Target, a DUF192 domain-containing protein from Alicyclobacillus: MLSHLRVLSEDGRVIVSNLRLAETHWEKFRGLMLDTSLQPDEALLIRKCKAIHCCFMKIPIDVLFVDDEGRITHIIPEMRPWTFSPVVRKADDVIECYPGTVARTGLQVGHQLRIVE

Starting minibinder, 66 residues: DEEYELLAQAGALLNQARAKMLAKGISPERAMELLYRVVERAEEQGPEVFADLKPEDDDFLAPYEQ

This is the structural model for those sequences.
């Protein structure tokens, strides 16, 4: 079922208006592999994830690591294809965003995000 | 669970395979094509396909070449 999920900053600004979910182990592994159609308002949420890979990526992505309350614990802007993140011990989930989203929004470690319908 | 563990290690194995292919002069585009065939087979047959990938062997992609 298509979910109408968005990501907001604490002050209510819309960060991502079309948030997709990766639910199965295979969906989490595939992530955004080979994707060239990701739009500036799109992102992929990967729950229960502390580290990611960018194998088979066609574009860089902005990566937000968040804890179980939605607080940003680590950021990798413009993460390159065929690279790997560290294990982010404090993270519970990852949001993979269109490249440049962090620069456009000014998001920083410690900022609070909200995932809403 | 065994599926999760195999998939968690697959990225590193694929990256090792890619590095070997590039060092042998295989183009990045051909390397991606052949390595993605491994992913497709793993999705069809199970993630243990990744455990059978042996980048240290010189002919490790022979089953995937056509």
């Amino acid at each position: 079922m298509l979910s109408h999920l968005r990501v907001l900053s604490e002050d209510g600004r819309v960060i991502v208006s079309n948030l997709r979910l990766a639910e199965t182990h295979w969906e989490k592994f595939r992530g955004l592999m080979l994707d060239t159609s990701l739009q500036p308002d799109e992102a992929l949420l990967i729950r229960k994830c502390k580290a990611i890979h960018c194998c088979f990526m066609k574009i860089p992505i902005d990566v937000l690591f968040v804890d179980d309350e939605g607080r940003i614990t680590h950021i990798i802007p413009e993460m390159r294809p065929w690279t790997f993140s560290p294990v982010v011990r404090k993270a519970d989930d990852v949001i993979e965003c269109y490249p440049g989203t962090v620069a456009r929004t000014g998001l920083q470690v410690g900022h609070q995000l909200r995932i809403v319908e | 669970d065994e599926e999760y563990e195999l998939l968690a290690q697959a990225g590193a194995l694929l990256n090792q395979a890619r590095a070997k292919m590039l060092a042998k002069g295989i183009s990045p585009e051909r390397a991606m094509e052949l390595l993605y065939r491994v992913v497709e087979r793993a999705e069809e047959q199970g993630p243990e396909v990744f455990a059978d990938l042996k980048p240290e062997d010189d002919d490790f992609l022979a089953p995937y070449e056509q």

The target site is rich in aromatics. Its helical part presents His25, Trp26, Phe29 and Arg30, while its loop residues include Leu34, His53, Cys55, Phe56, Lys58, Trp82 and Phe84. The binder meets it mainly through helices 1 and 2. All structures and binding changes here are computed, not measured. Each trial mutates the parent sequence, the best binder so far.

Trial 1 changes Met32 to Glu and Tyr36 to Phe, in helix 2. Both original residues lie against target Phe56, and Tyr36 also touches Leu34 and hydrogen-bonds to Arg30. In the prediction, the pair seems to help binding and is carried forward. Glu32 keeps target Phe56, adds a salt bridge to Lys58, and both contacts and hydrogen-bonds to Trp82. Phe36 loses the hydrogen bond but retains the packing. The new polar contacts plausibly outweigh that loss, though neither mutation is tested alone.

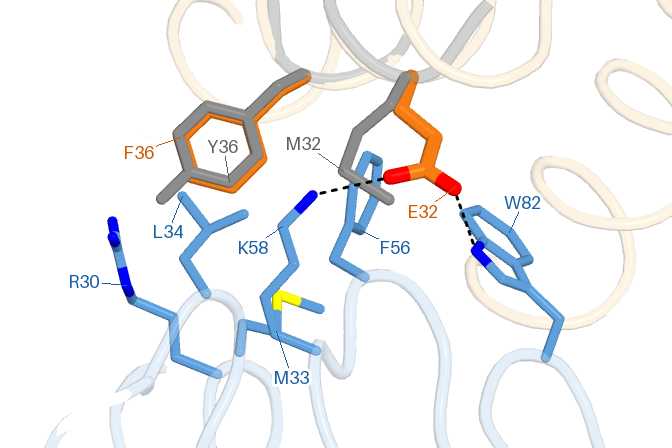
Met32 to Glu and Tyr36 to Phe, old side chains gray and new ones orange, with target Arg30, Leu34, Phe56, Lys58 and Trp82 in blue. Throughout, dashed lines are the polar contacts of just the one model drawn; some don't hold up in repeat predictions, and the text doesn't count them.

Trial 2 changes Ala10 to Trp and Glu32 to Phe. Ala10, in helix 1, touches target Phe29, while Glu32 engages Phe56, Lys58 and Trp82. When these mutations enter the parent sequence, predicted binding is greatly weakened. The binder cannot be placed reliably, so crowding by tryptophan and loss of the salt bridge are only possible causes.

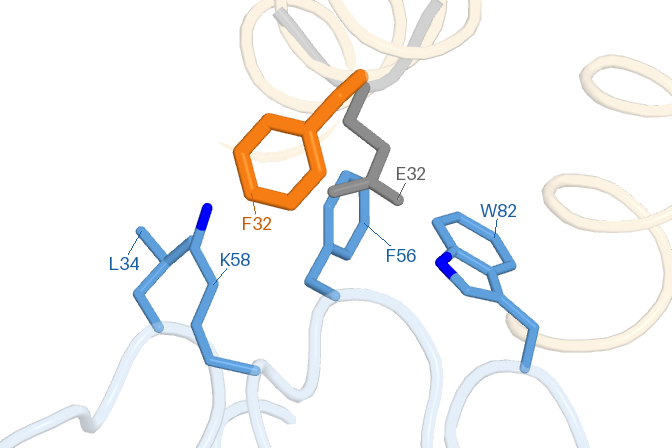
Glu32 to Phe, near target Leu34, Phe56, Lys58 and Trp82.

Trial 3 changes Phe36 to Leu and Phe50 to Gln. Phe36 rests on target Leu34 and Phe56, and Phe50, in helix 3, on Trp26 and Phe29. Carrying both, the binder is predicted to bind far worse than the parent sequence. Leu36 keeps the same partners, but Gln50 finds no stable contact, and the binder shifts, rearranging its contacts with target His25. Removing aromatic bulk may undermine how the helices sit.

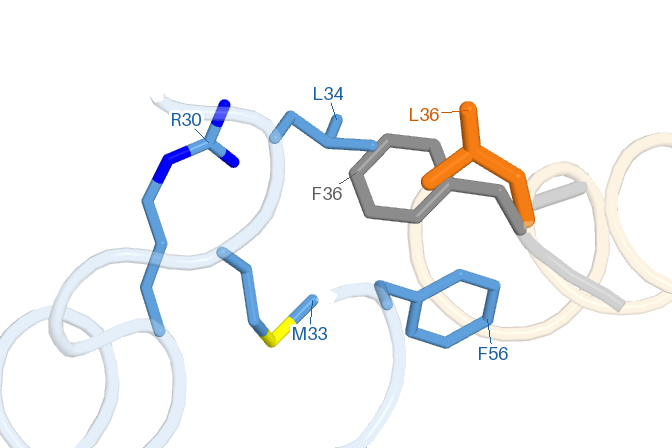
Phe36 to Leu, with target Arg30, Met33, Leu34 and Phe56.

Trial 4 changes Tyr4 to Ile, in helix 1 against target His25, and Glu32 to Asp, shortening the partner of target Lys58. For binding, the pair is predicted to be about neutral, and the parent sequence stays. Ile4 still meets His25. Asp32 loses the salt bridge and hydrogen bond and only grazes target Phe56 and Trp82, while binder Leu14 gains contact with Trp82. The contacts do not readily explain why these losses cost so little.

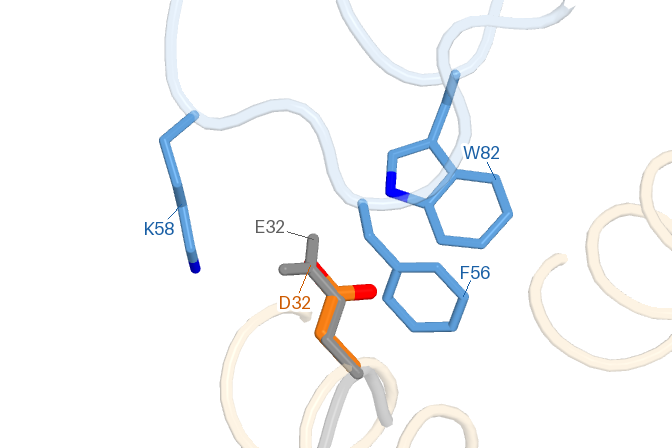
Glu32 to Asp, beside target Phe56, Lys58 and Trp82.

Trial 5 changes Leu7 to Trp and Gly11 to Ala, a turn apart in helix 1. Leu7 contacts target His25, Trp26 and Phe29, while Gly11 hardly reaches Phe29, Cys55 and Phe84. Predicted affinity is greatly improved, and this becomes the parent sequence. Trp7 meets the same rings with a broader surface, and Ala11 settles against target His53 and Phe84. Binder Val39 gains target Trp26, while binder Tyr4, Ala10 and Ala42 lose packing. The indole probably covers the aromatic patch better, and the methyl may fill a small hollow and steady the helix, but their shares cannot be separated.

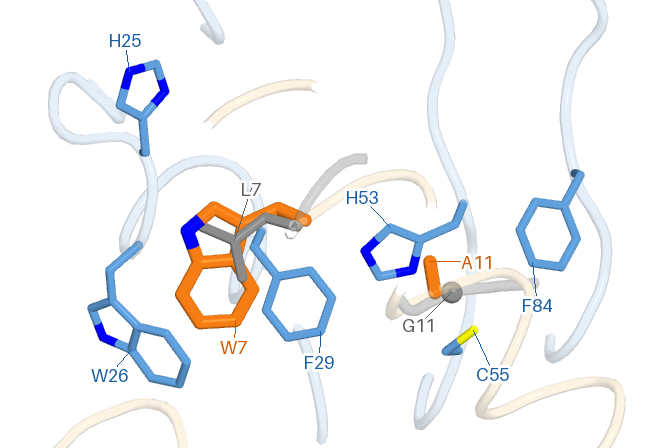
Leu7 to Trp and Gly11 to Ala, among target His25, Trp26, Phe29, His53, Cys55 and Phe84.

Trial 6 changes Glu3 to Asn and Ala11 to Asn. Glu3, early in helix 1, touches target His25, and Ala11 touches His53 and Phe84. In the model, the pair seems to hurt binding badly. No dependable arrangement emerges. One possibility is that a larger, polar amide fits poorly where the methyl sits.

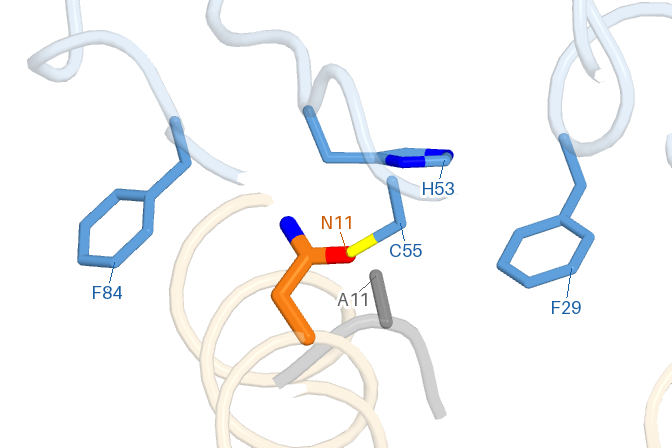
Ala11 to Asn, with target Phe29, His53, Cys55 and Phe84.

Trial 7 changes Tyr4 to Asn and Asn15 to Lys. Tyr4 now only brushes target His25, Lys48, Lys50 and Ala51, while Asn15, further along helix 1, lies on Trp82 and Phe84. When both are introduced, predicted binding is essentially unchanged, and they are not kept. Asn4 contacts target His25, and Lys15 keeps both rings and hydrogen-bonds to the Trp82 backbone. That bond may merely repay the cost of shedding water.

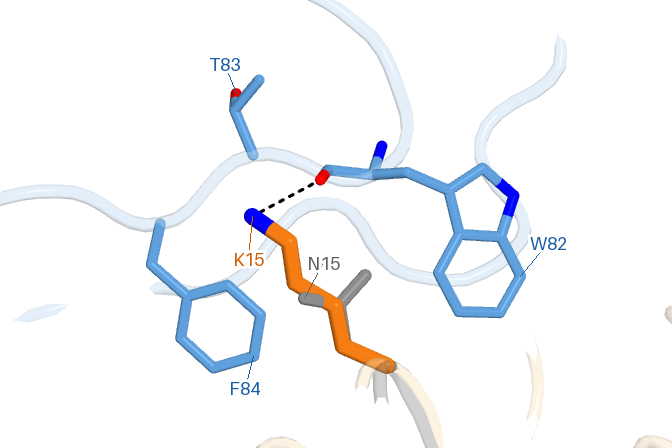
Asn15 to Lys, beside target Trp82, Thr83 and Phe84.

Trial 8 changes the lightly engaged Tyr4 to Phe, and Asn15, on target Trp82 and Phe84, to Pro. Carrying these, the binder is expected to bind worse than the parent sequence. Phe4 skims target His25, and Pro15 keeps both rings and adds Cys55. Since packing survives, a likely cause is strain in helix 1, where proline cannot donate a backbone hydrogen bond.

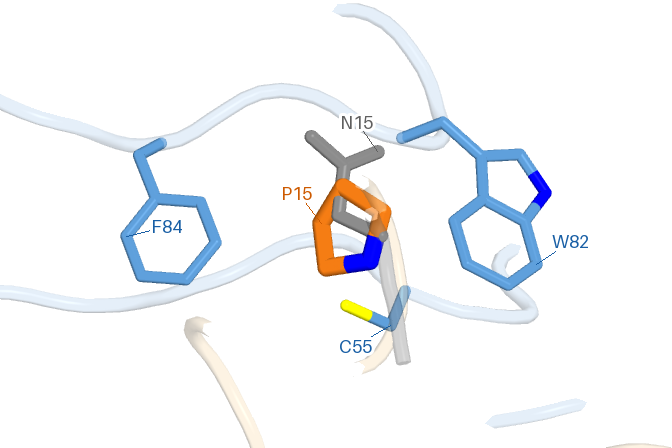
Asn15 to Pro, near target Cys55, Trp82 and Phe84.

Trial 9 changes Glu3 to Met, beside target His25, and Leu35 to Asn, in helix 2 against target Phe56. For predicted binding, the pair is strongly detrimental. Both new residues keep those partners, but binder Glu32 loses its packing and hydrogen bond with target Trp82. Asparagine is probably a poorer cover for a phenyl ring, although the lost charge at position 3 may also matter.

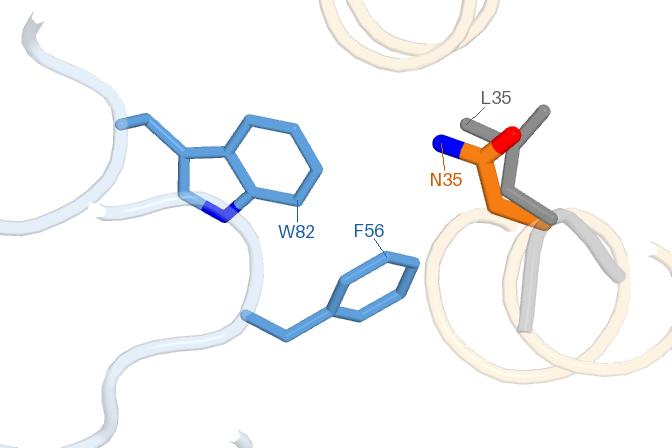
Leu35 to Asn, with target Phe56 and Trp82.

Trial 10 changes Ala11 to Arg and Glu43 to Tyr. Ala11 faces target His53 and Phe84, and Glu43, in helix 2, leans on Trp26. Computed affinity is severely compromised. The model settles on no trustworthy placement, and arginine may simply be too long and too charged for the space alanine occupies.

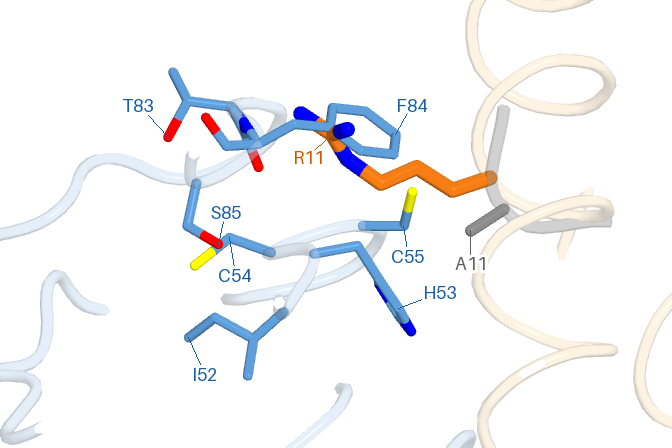
Ala11 to Arg, laid onto the parent's pose, with target His53, Cys55, Phe84 and their neighbours.

Trial 11 changes Phe36 back to Tyr, over target Leu34 and Phe56, and Glu43 to Leu, against target Trp26. Together they seem to hurt predicted binding greatly. Both keep their partners and Tyr36 adds target Met33, but binder Leu14 leaves target Phe56. The hydroxyl does not regain its bond to target Arg30 and may be left unsatisfied. Removing Glu43, which pairs with Arg30 in the starting design, could also be costly.

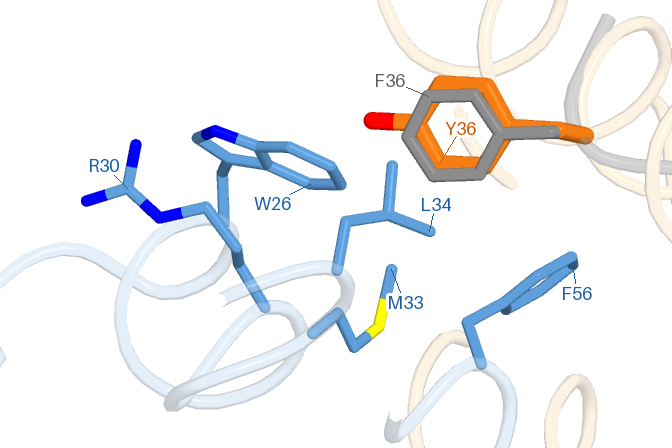
Phe36 to Tyr, among target Trp26, Arg30, Met33, Leu34 and Phe56.

Trial 12 changes Glu32 to Asn and Leu35 to Phe. Both original residues touch target Phe56, and Glu32 also bonds to Lys58 and Trp82. When the pair is introduced, modelled binding is sharply weakened. The complex is too uncertain to read contacts from. Asparagine cannot form a salt bridge and phenylalanine might crowd Phe56, so either could be responsible.

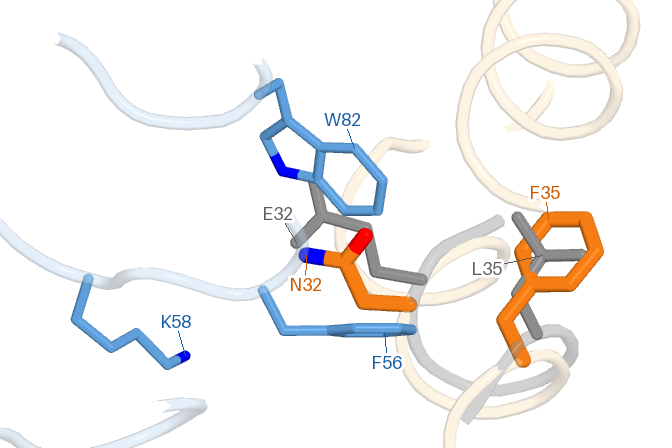
Glu32 to Asn and Leu35 to Phe, beside target Phe56, Lys58 and Trp82.

Trial 13 changes Ala11 back to Gly, opposite target His53 and Phe84, and Glu43 to Ile, opposite target Trp26. Carrying both, the binder is predicted to bind far worse than the parent sequence. Ile43 keeps Trp26, but Gly11 scarcely reaches the target, and binder Leu14 trades target Phe56 for Phe29. This fits a useful role for the methyl, though the loss of Glu43 confounds it.

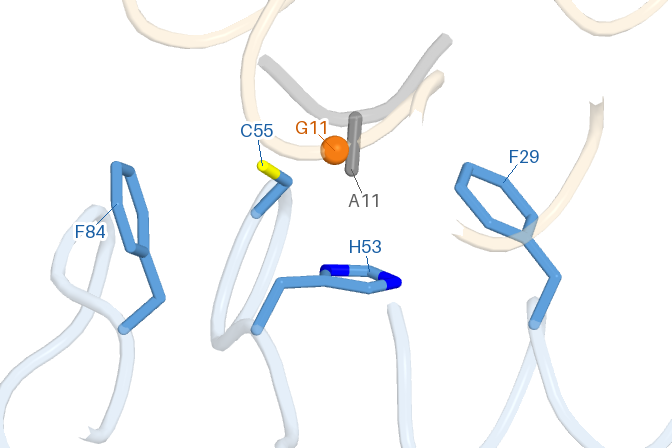
Ala11 to Gly, with target Phe29, His53, Cys55 and Phe84.

Trial 14 changes Ala11 to Leu and Ala12 to Thr. Ala11 sits on target His53 and Phe84, while Ala12 just grazes Phe84. For binding, the pair is computed to be highly detrimental. Leu11 adds target Phe29 and Cys55, Thr12 remains marginal, and binder Asn15 loses target Trp82. Leucine touches more residues but may wedge the helix away, and threonine is also less favorable in a helix.

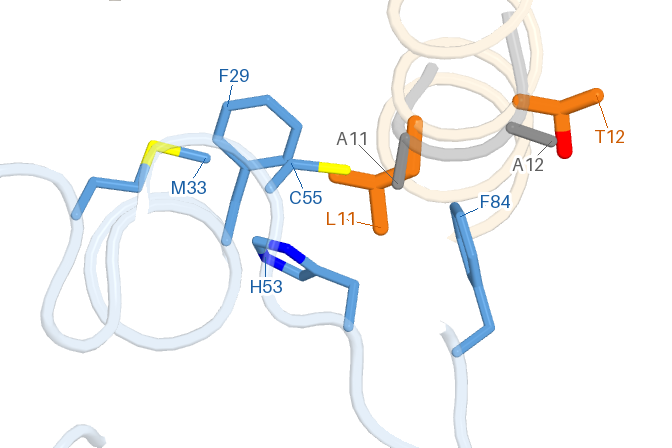
Ala11 to Leu and Ala12 to Thr, near target Phe29, Met33, His53, Cys55 and Phe84.

Trial 15 changes Ala11 to Ile, at target His53 and Phe84, and Glu32 to Gly, at target Phe56, Lys58 and Trp82. Expected affinity is heavily compromised. Ile11 adds target Phe29, while Gly32 retains only a faint touch on Phe56. A branched residue in a tight space, lost polar bonds and a more flexible helix 2 could all contribute.

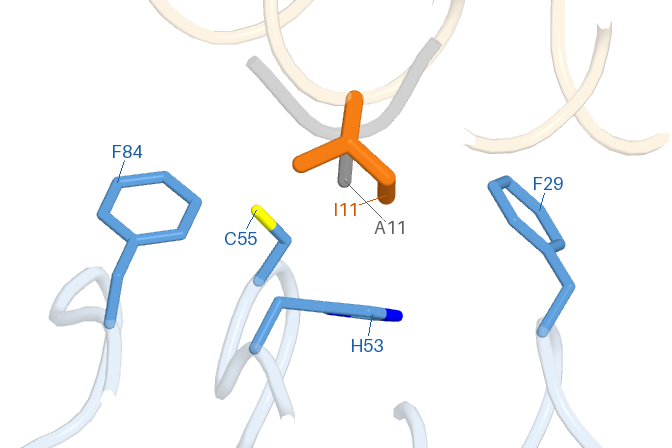
Ala11 to Ile, among target Phe29, His53, Cys55 and Phe84.

Trial 16 changes Glu3 to Asp and Glu32 to Tyr. Glu3 rests on target His25, and Glu32 spans Phe56, Lys58 and Trp82. In the prediction, the pair seems to hurt binding severely. Asp3 holds no lasting contact. Tyr32 lies against target Phe56 and Lys58 and hydrogen-bonds to the Phe56 backbone, but the salt bridge and Trp82 contacts are gone. The new contacts apparently cannot offset the losses at both positions.

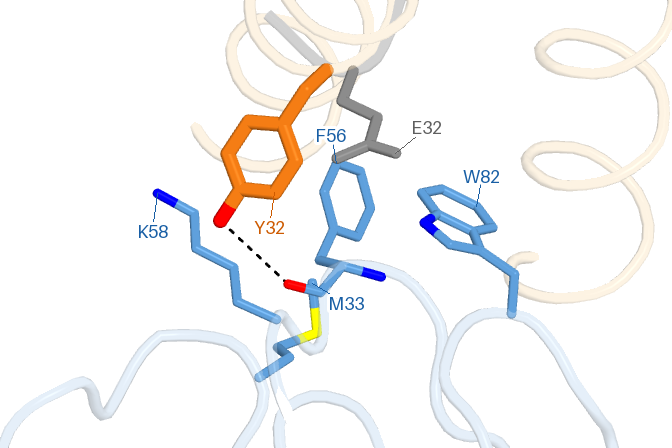
Glu32 to Tyr, with target Met33, Phe56, Lys58 and Trp82.

The best design overall comes from trial 5 and carries Leu7 to Trp, Gly11 to Ala, Met32 to Glu and Tyr36 to Phe. It is predicted to bind far better than the start, with a confidently modelled interface.

Final sequence: DEEYELWAQAAALLNQARAKMLAKGISPERAEELLFRVVERAEEQGPEVFADLKPEDDDFLAPYEQ

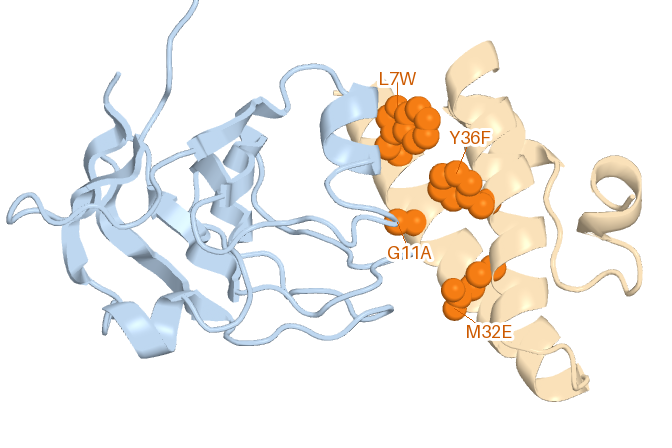
The whole final complex, target pale blue and binder pale orange, with side chains that differ from the start as orange spheres.

The predictions favor close nonpolar packing on this target's aromatic rings, with an acid near its Lys58. Because mutations come in pairs, each positional preference is an inference. On binder helix 1, they favor a broad aromatic at position 7, against target His25, Trp26 and Phe29, and alanine at 11, against target His53 and Phe84. Binder Asp1 and Glu3 support the His25 contact, Leu14 meets target Phe56, and binder Asn15 and Arg18 meet target Trp82. Positions 4 and 15 tolerate some variation.

On helix 2, they favor nonpolar Leu35, Phe36 and Val39 around target Phe56, Glu43 beside target Trp26, and an acid at 32, where glutamate reaches target Lys58 and Trp82 and aspartate appears tolerated. They argue against glycine or anything larger than alanine at 11, proline at 15, removing the acids at 32 and 43, and replacing Leu35 or the phenylalanines at 36 and 50. Extra contacts alone do not ensure better predicted binding.